# Tuning a minibinder against an L,D-transpeptidase domain

A cysteine, the residue this enzyme family uses for catalysis, marked the site on the target, an L,D-transpeptidase catalytic domain-containing protein from Jeotgalibacillus. Nothing was measured in a lab: every structure and outcome was computed.

Target sequence: MTLWIDVSVPKRELTLYDASEVIKRYPIAVGKMLTPTPRGNYMIVNKEENPGGPYGDMWMGLSKPHYGIHGTDNPASIGTEASQGCIRMYNEDAVELAYTVPLGTNVYIHN

Starting binder, 89 residues: MTAIERKVRRFAREFGMPLDDARNLGEAFLFGDLGVSEEERKRNFALVARKVLPDASPEEIDRMFAWLLRHGRLTPAERAEEREARRRQ

The two are predicted to dock like this:
């Protein structure tokens, strides 16, 4: 099993892969034009359940400091370019993803 | 300067690594994965360390983990302070 995460910024879509197989696709919010979600290859380095406030029910920190994949207290923003650069998910999706992938899971963020 | 920032800088100096790498490894040690045993924490730390420091040997990674057990712990209050600080994003 070789889990990794693909994030398409223009599609506002996060895809969980096992090697070349799509396991699940999730709608996401990404950063605004002036605070863009950083493109590159990262990994999940930490998790926090129930971080609260704008982070909703789950936080997954990336190897780029201060950026993460997290839940939200504003689900209407999912599918838009509304964040300050982090990747937002519906709370249930963020929780599911966090309990599916281990630390060190590769996250590829691209145009 | 916070307690975690002091410890991250000390860790970086001890093992001669860039500060961002030391922070990623320190956070993996301190805040880790959800609901895991100490043995699983060590294994998860090593997974992150091999990706952050691809040239590091398994022996060096073990030394880093052991060093963090001795020097990298935070009090409950310090842990809470660090989690609060992360909410800036």
């Amino acid at each position: 099993m070789t889990l990794w995460i693909d994030v398409s910024v223009p599609k506002r879509e996060l895809t969980l892969y096992d090697a070349s197989e799509v396991i699940k696709r999730y709608p996401i919010a990404v950063g605004k034009m002036l605070t863009p979600t950083p493109r590159g290859n990262y990994m999940i380095v930490n998790k926090e359940e129930n971080p609260g406030g704008p982070y909703g029910d789950m936080w997954m920190g990336l190897s780029k400091p201060h950026y993460g994949i997290h839940g939200t207290d504003n689900p209407a923003s999912i599918g838009t370019e509304a964040s300050q650069g982090c990747i937002r998910m519906y709370n249930e999706d963020a929780v599911e993803l966090a309990y599916t992938v281990p630390l060190g899971t590769n996250v590829y963020i691209h145009n | 300067m916070t307690a975690i920032e002091r410890k991250v800088r000390r860790f970086a100096r001890e093992f001669g690594m860039p500060l961002d790498d030391a922070r990623n490894l320190g956070e993996a040690f301190l805040f880790g994965d959800l609901g895991v045993s100490e043995e699983e924490r060590k294994r998860n730390f090593a997974l992150v360390a091999r990706k952050v420091l691809p040239d590091a040997s398994p022996e060096e990674i073990d030394r880093m983990f052991a060093w963090l057990l001795r020097h990298g712990r935070l009090t409950p209050a310090e842990r809470a302070e660090e989690r609060e600080a992360r909410r800036r994003q």

The binder's helix 2 initially lay against target residues including Val45, Asn46 and Lys47, and helix 3 against Met43, Leu103 and Gly104. Helix 5 and the tail reached toward the target's Glu48, His66 and Cys86. Each mutant was compared with the parent sequence, the best design up to that point. All mutations were in the binder.

## Phe31Asp

The mutant with aspartate in place of Phe31 was predicted to bind worse. This helix 2 ring had only grazed the target's Asn46 and Lys47, yet the mutant could not be docked reliably. A negative charge near the target's Glu48 may have been unwelcome.

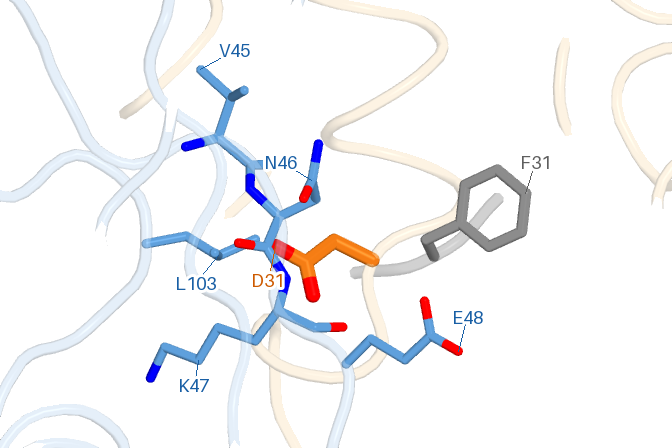
Aspartate in place of Phe31, overlaid on the parent's pose near target Asn46, Lys47 and Glu48, with the old side chain gray, the new orange and target residues blue. Throughout, dashed lines are the polar contacts of just the one model drawn; the text goes by what most predictions agree on, which may be fewer bonds.

## Arg86Val, Arg87Asp, Gln89Gly

Valine, aspartate and glycine in place of Arg86, Arg87 and Gln89 made for a worse predicted binder. In helix 5, Arg86 had formed a salt bridge with the target's Glu48 and rested on Trp59, while Arg87 had hydrogen-bonded to Pro51 and Tyr55. Gln89, in the tail, had touched the target's His66 and Cys86. No dependable pose emerged, perhaps because the binder's end had lost both reach and positive charge.

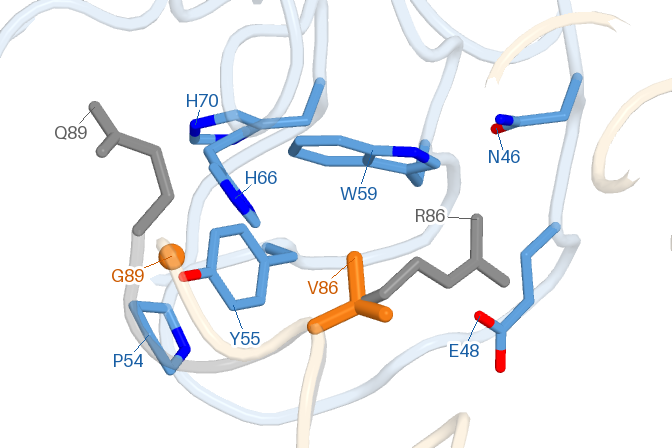
Glycine at 89 and valine at 86, overlaid on the parent's pose near target Glu48, Trp59 and His66.

## Gly32Leu, Asp33Glu, Arg86Pro

Versus the parent sequence, leucine, glutamate and proline in place of Gly32, Asp33 and Arg86 bound worse in the model. In helix 2, Gly32 had shared a backbone hydrogen bond with the target's Lys47, and Asp33 a salt bridge. The new pose was uncertain. Leucine could have crowded that close approach, or proline could have disrupted helix 5.

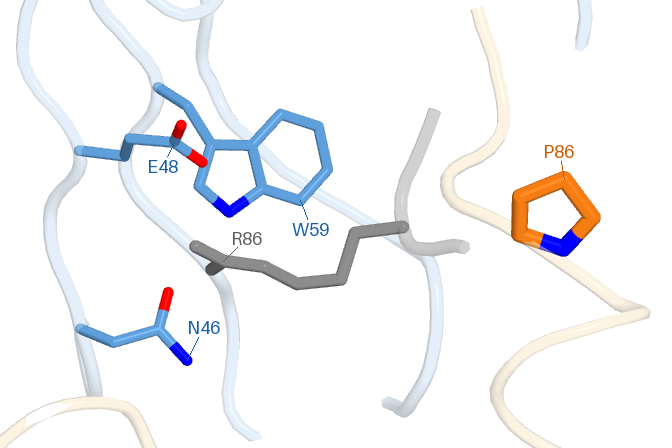
Proline in place of Arg86, with target Asn46, Glu48 and Trp59.

## Ala28Glu

With glutamate in place of Ala28, predicted affinity declined. The small helix 2 alanine had brushed the target's Val45, and the mutant found no convincing placement. A longer, charged group probably suited that nonpolar spot poorly.

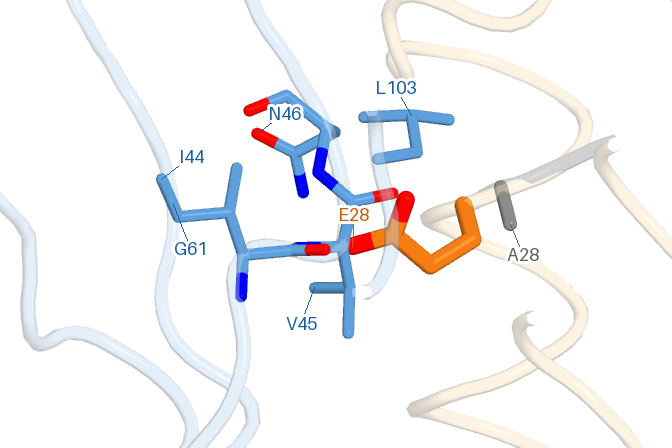
Glutamate in place of Ala28, overlaid on the parent's pose near target Val45 and Leu103.

## Phe31Lys, Leu47Ile, Gln89Met

Lysine, isoleucine and methionine in place of Phe31, Leu47 and Gln89 appeared to compromise predicted binding. Leu47, in helix 3, had only skimmed the target's Leu103. Lysine brought a positive charge near the target's Lys47, a possible repulsion, but without a trustworthy pose no single mutation could be blamed.

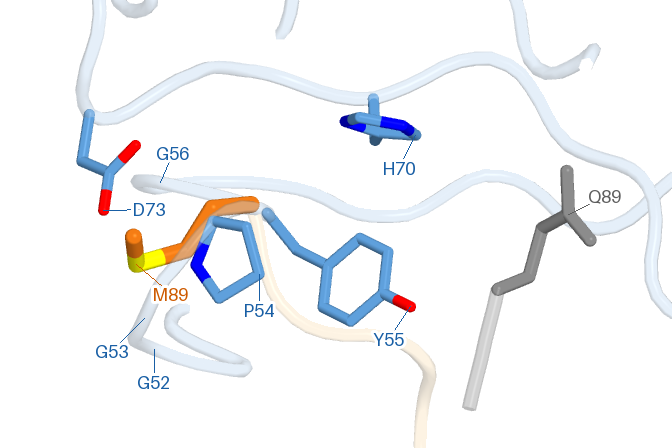
Methionine in place of Gln89, overlaid on the parent's pose near target Pro54, Tyr55 and His70.

## Asn44Phe, Gln89Ser

The mutant with phenylalanine in place of Asn44 and serine in place of Gln89 probably bound worse, by the model's estimate. Asn44, in helix 3, had lightly touched the target's Leu103. The complex was left unresolved; the ring may have been too bulky there, or serine too short to replace glutamine's packing.

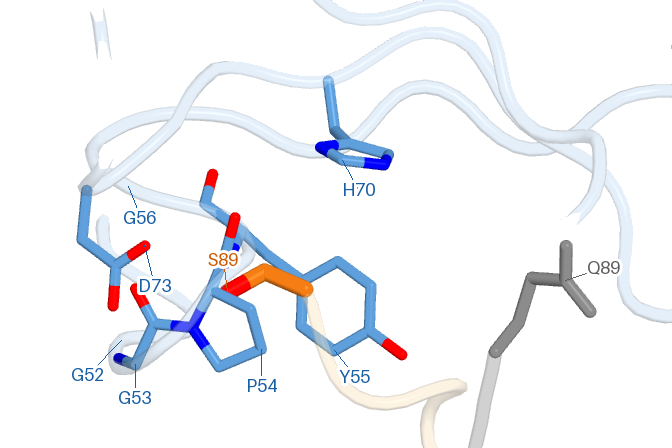
Serine in place of Gln89, overlaid on the parent's pose near target Pro54, Tyr55 and His70.

## Leu34Arg, Asn44Phe, Arg86Leu

Against the target, arginine, phenylalanine and leucine in place of Leu34, Asn44 and Arg86 made for a weaker modelled binder. Leu34, in helix 2, had nestled among the target's Lys47, Met58, Ala98 and Tyr99. This mutant, which had no clear pose, put charge into that largely nonpolar patch and removed the salt-bridging arginine.

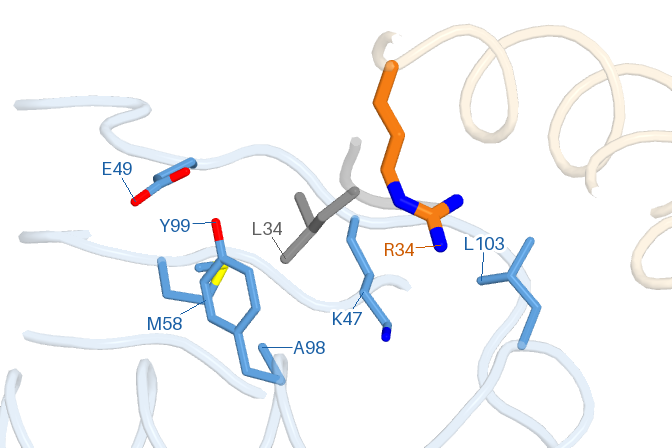
Arginine in place of Leu34, overlaid on the parent's pose near target Lys47, Met58 and Tyr99.

## Asn44Phe, Arg88Lys

Compared with the parent sequence, phenylalanine in place of Asn44 with lysine in place of Arg88 was computed to bind worse, again without a reliable pose. Arg88, in helix 5, had hardly met the target's Tyr55, and lysine kept its charge. Suspicion therefore fell on Phe44, although it was never tested alone.

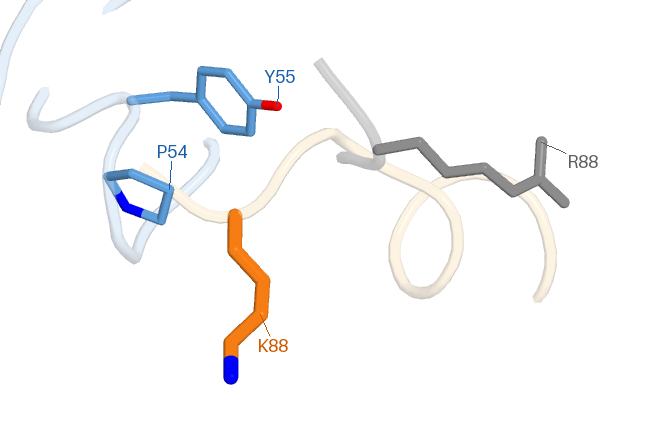
Lysine in place of Arg88, overlaid on the parent's pose near target Pro54 and Tyr55.

## Val52Ile, Arg88Phe

With isoleucine in place of Val52 and phenylalanine in place of Arg88, predicted affinity held roughly steady. Isoleucine kept helix 3 against the target's Met43. The ring settled on the target's Gln84, and the binder's Ala85 and Gln89 gained backbone hydrogen bonds. These additions brought no clear benefit, and the mutations were not kept.

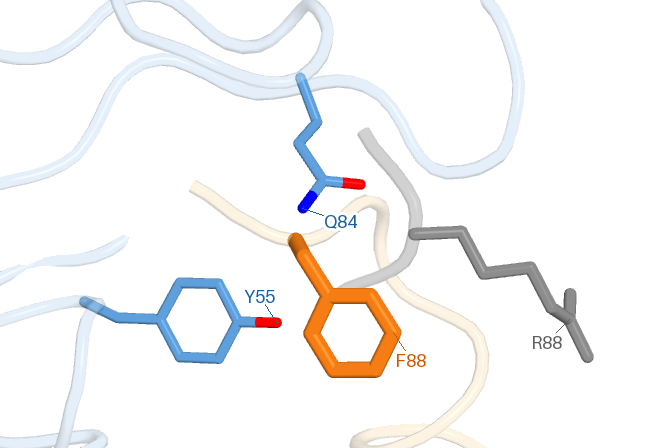
Phenylalanine in place of Arg88 near target Tyr55 and Gln84, with the parent overlaid on the new pose.

## Leu34His

Histidine in place of Leu34 appeared to weaken modelled binding. No firm pose replaced the one in which leucine lay against the target's Met58, Ala98 and Tyr99. Like the earlier arginine result, this suggested that the patch preferred a nonpolar side chain.

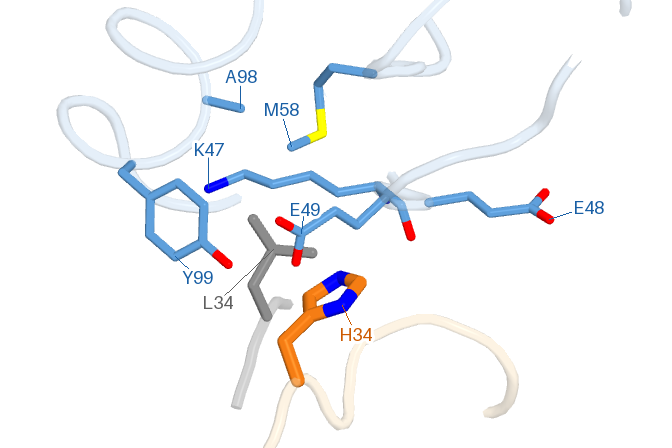
Histidine in place of Leu34, overlaid on the parent's pose near target Met58, Ala98 and Tyr99.

## Glu82Tyr

The mutant with tyrosine in place of Glu82 was predicted to bind better, and became the parent sequence. Neither side chain at this helix 5 position held a steady target contact, so the effect seemed indirect. The binder's Arg86 gave up its salt bridge to the target's Glu48 and instead packed and hydrogen-bonded with His66. Removing a nearby negative charge may have let the helix resettle.

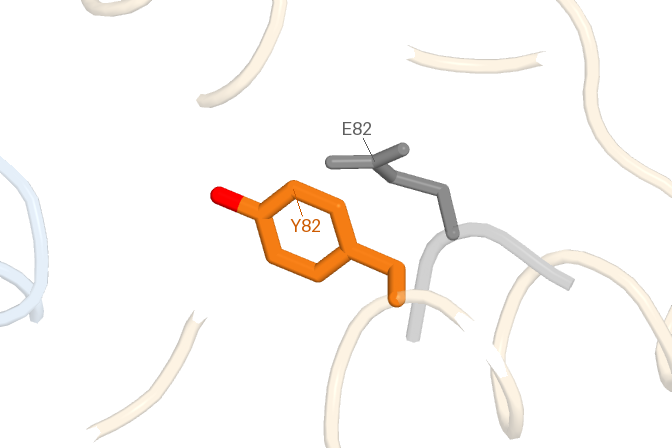
Tyrosine in place of Glu82, with no target residue close enough to be drawn.

## Asp33Pro, Val52Tyr, Arg86Gln

Proline, tyrosine and glutamine in place of Asp33, Val52 and Arg86 made for a far worse predicted binder, with no credible pose. Asp33 and Val52 had by now only grazed the target's Lys47 and Met43, whereas Arg86 had engaged His66. Proline's rigidity, tyrosine's bulk or the lost arginine could each have contributed.

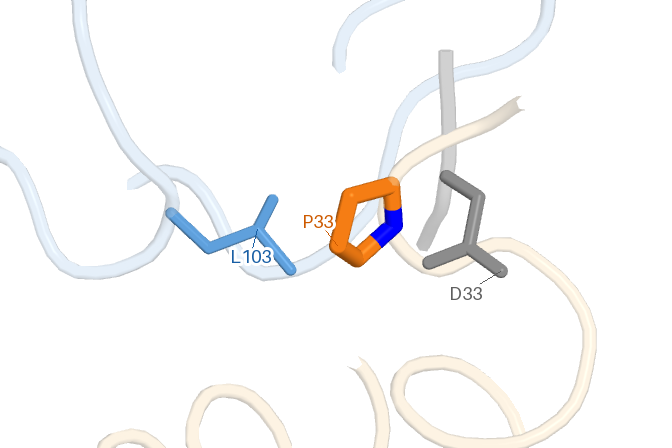
Proline in place of Asp33, with target Leu103.

## Gln89Arg

Versus the parent sequence, arginine in place of Gln89 bound worse in the prediction, and was set aside. Glutamine had lain against the target's Pro54 and Tyr55 and shared a backbone hydrogen bond with Gln84; arginine moved to His66 and Tyr67. The binder's Arg86 regained its salt bridge, but Asn24 lost a hydrogen bond to the target's Ser63 and Leu34 left Ala98. The tail's new position may have come at helix 2's expense.

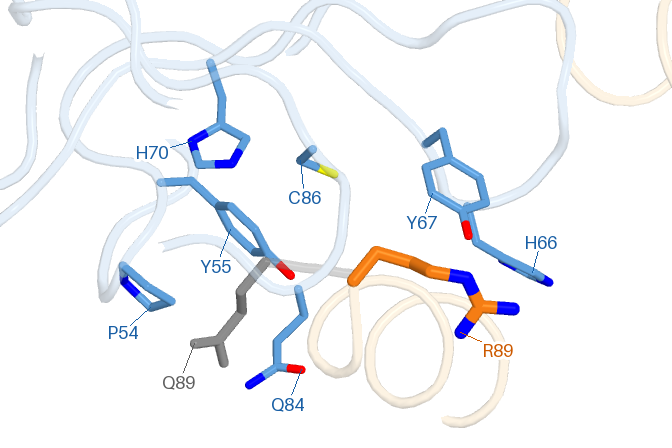
Arginine in place of Gln89, with target Tyr55, His66, Tyr67 and Gln84.

## Phe31Gln, Leu47Gln, Gln89Arg

With glutamine in place of both Phe31 and Leu47, and arginine in place of Gln89, predicted affinity improved greatly. All three were carried forward.

The pose shifted. Phe31 had packed against the target's Asn46 and Glu48; Gln31 lay on Val45 and Asn46 and hydrogen-bonded to the backbone of Leu62, something a phenyl ring cannot do. Gln47 reached the target's Leu103, where leucine had lacked steady contact. Arg89 again lay on the target's His66 and Tyr67, now adding a hydrogen bond to Tyr67 and backbone bonds with Gly85 and Cys86.

Since Arg89 alone had fared worse, one or both glutamines evidently mattered, perhaps by seating the binder so that helix 2 and the tail could engage together.

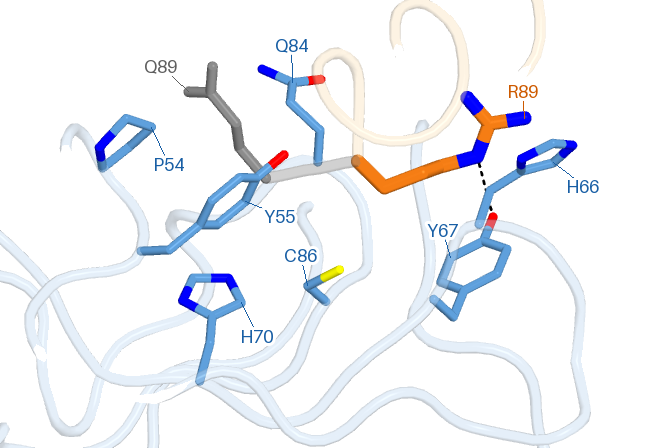
Arginine in place of Gln89 in the triple mutant, with target His66, Tyr67 and Cys86.

## Asp33Ala, Lys51Val

Alanine in place of Asp33 with valine in place of Lys51 appeared to boost predicted binding, giving a new parent sequence. Neither residue at 33 contacted the target steadily. In helix 3, valine kept lysine's packing on the target's Gly104 without its hydrogen bond, and the binder's Tyr82 lost one to His66. The contacts did not explain the gain.

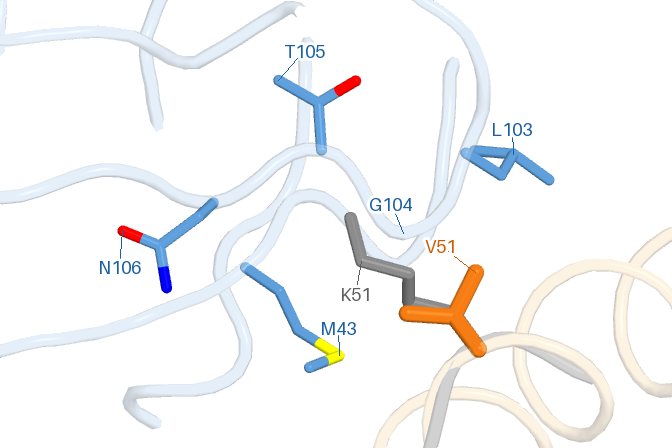
Valine in place of Lys51, with target Met43, Leu103 and Gly104.

## Arg87Phe

The mutant with phenylalanine in place of Arg87 was expected to bind far worse. Arginine had scarcely touched the target's Tyr55, while phenylalanine packed against it and made a backbone hydrogen bond. However, the binder's Arg86 and Arg89 both left His66, and Arg89 lost its bond to Tyr67. The ring probably drew the tail away from more valuable partners.

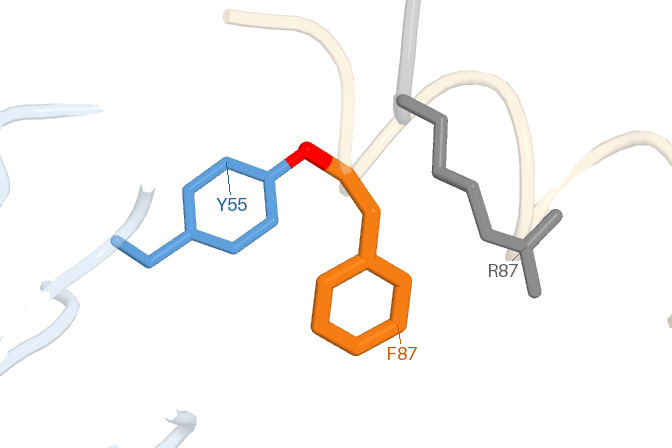
Phenylalanine in place of Arg87, with target Tyr55.

## Arg86Val, Arg89Ala

Against the target, valine and alanine in place of Arg86 and Arg89 made for a much poorer computed binder, with no settled pose. Between them, the arginines had engaged the target's Glu48, Trp59, His66, Tyr67 and Cys86. Short nonpolar side chains presumably could not replace their reach, salt bridge or side-chain hydrogen bonding.

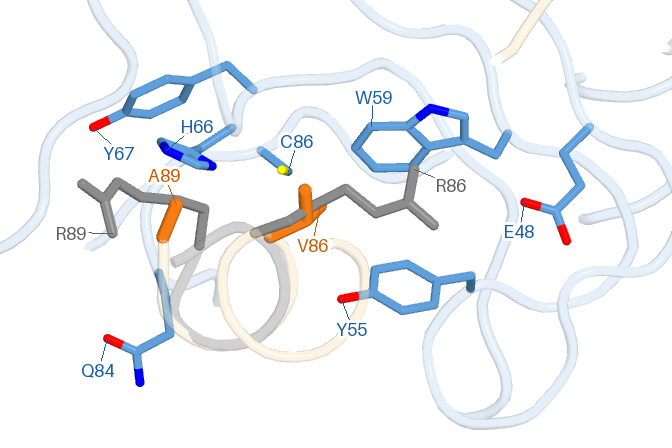
Alanine at 89 and valine at 86, with target Glu48, Trp59, His66 and Tyr67.

## What the predictions favored

The best design carried Gln31, Ala33, Gln47, Val51, Tyr82 and Arg89. It was predicted to bind far better than the start, with a confidently modelled interface.

Final sequence: MTAIERKVRRFAREFGMPLDDARNLGEAFLQGALGVSEEERKRNFAQVARVVLPDASPEEIDRMFAWLLRHGRLTPAERAEYREARRRR

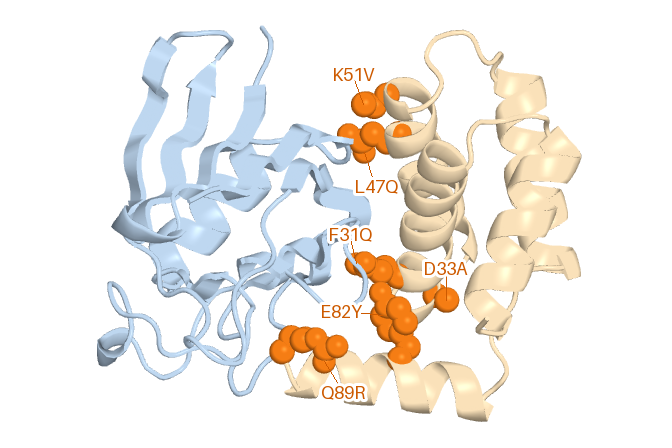
The final complex, target pale blue and binder pale orange, with side chains that differ from the start as orange spheres.

Along the target's strands, the predictions favored a small residue at binder position 28 against Val45, and a neutral hydrogen-bonding glutamine at 31 reaching Leu62. In helix 3, valines at 48, 51 and 52, with Asn44 and Gln47, covered the target's Met43, Val45, Leu103 and Gly104.

Near the catalytic cysteine, they favored tyrosine at binder position 82 and long, positive side chains at 86 and 89. Arg86 paired with the target's Glu48, and Arg89 engaged His66 and Tyr67, though Arg89 succeeded only alongside the new glutamines.

The predictions disfavored acidic residues at 28 and 31, histidine at 34 and phenylalanine at 87. Every mutant that placed phenylalanine at 44 or replaced Arg86 also fared worse, although none isolated those changes. Extra contacts with the target's Tyr55 were best avoided when they cost the hold on His66 and Tyr67.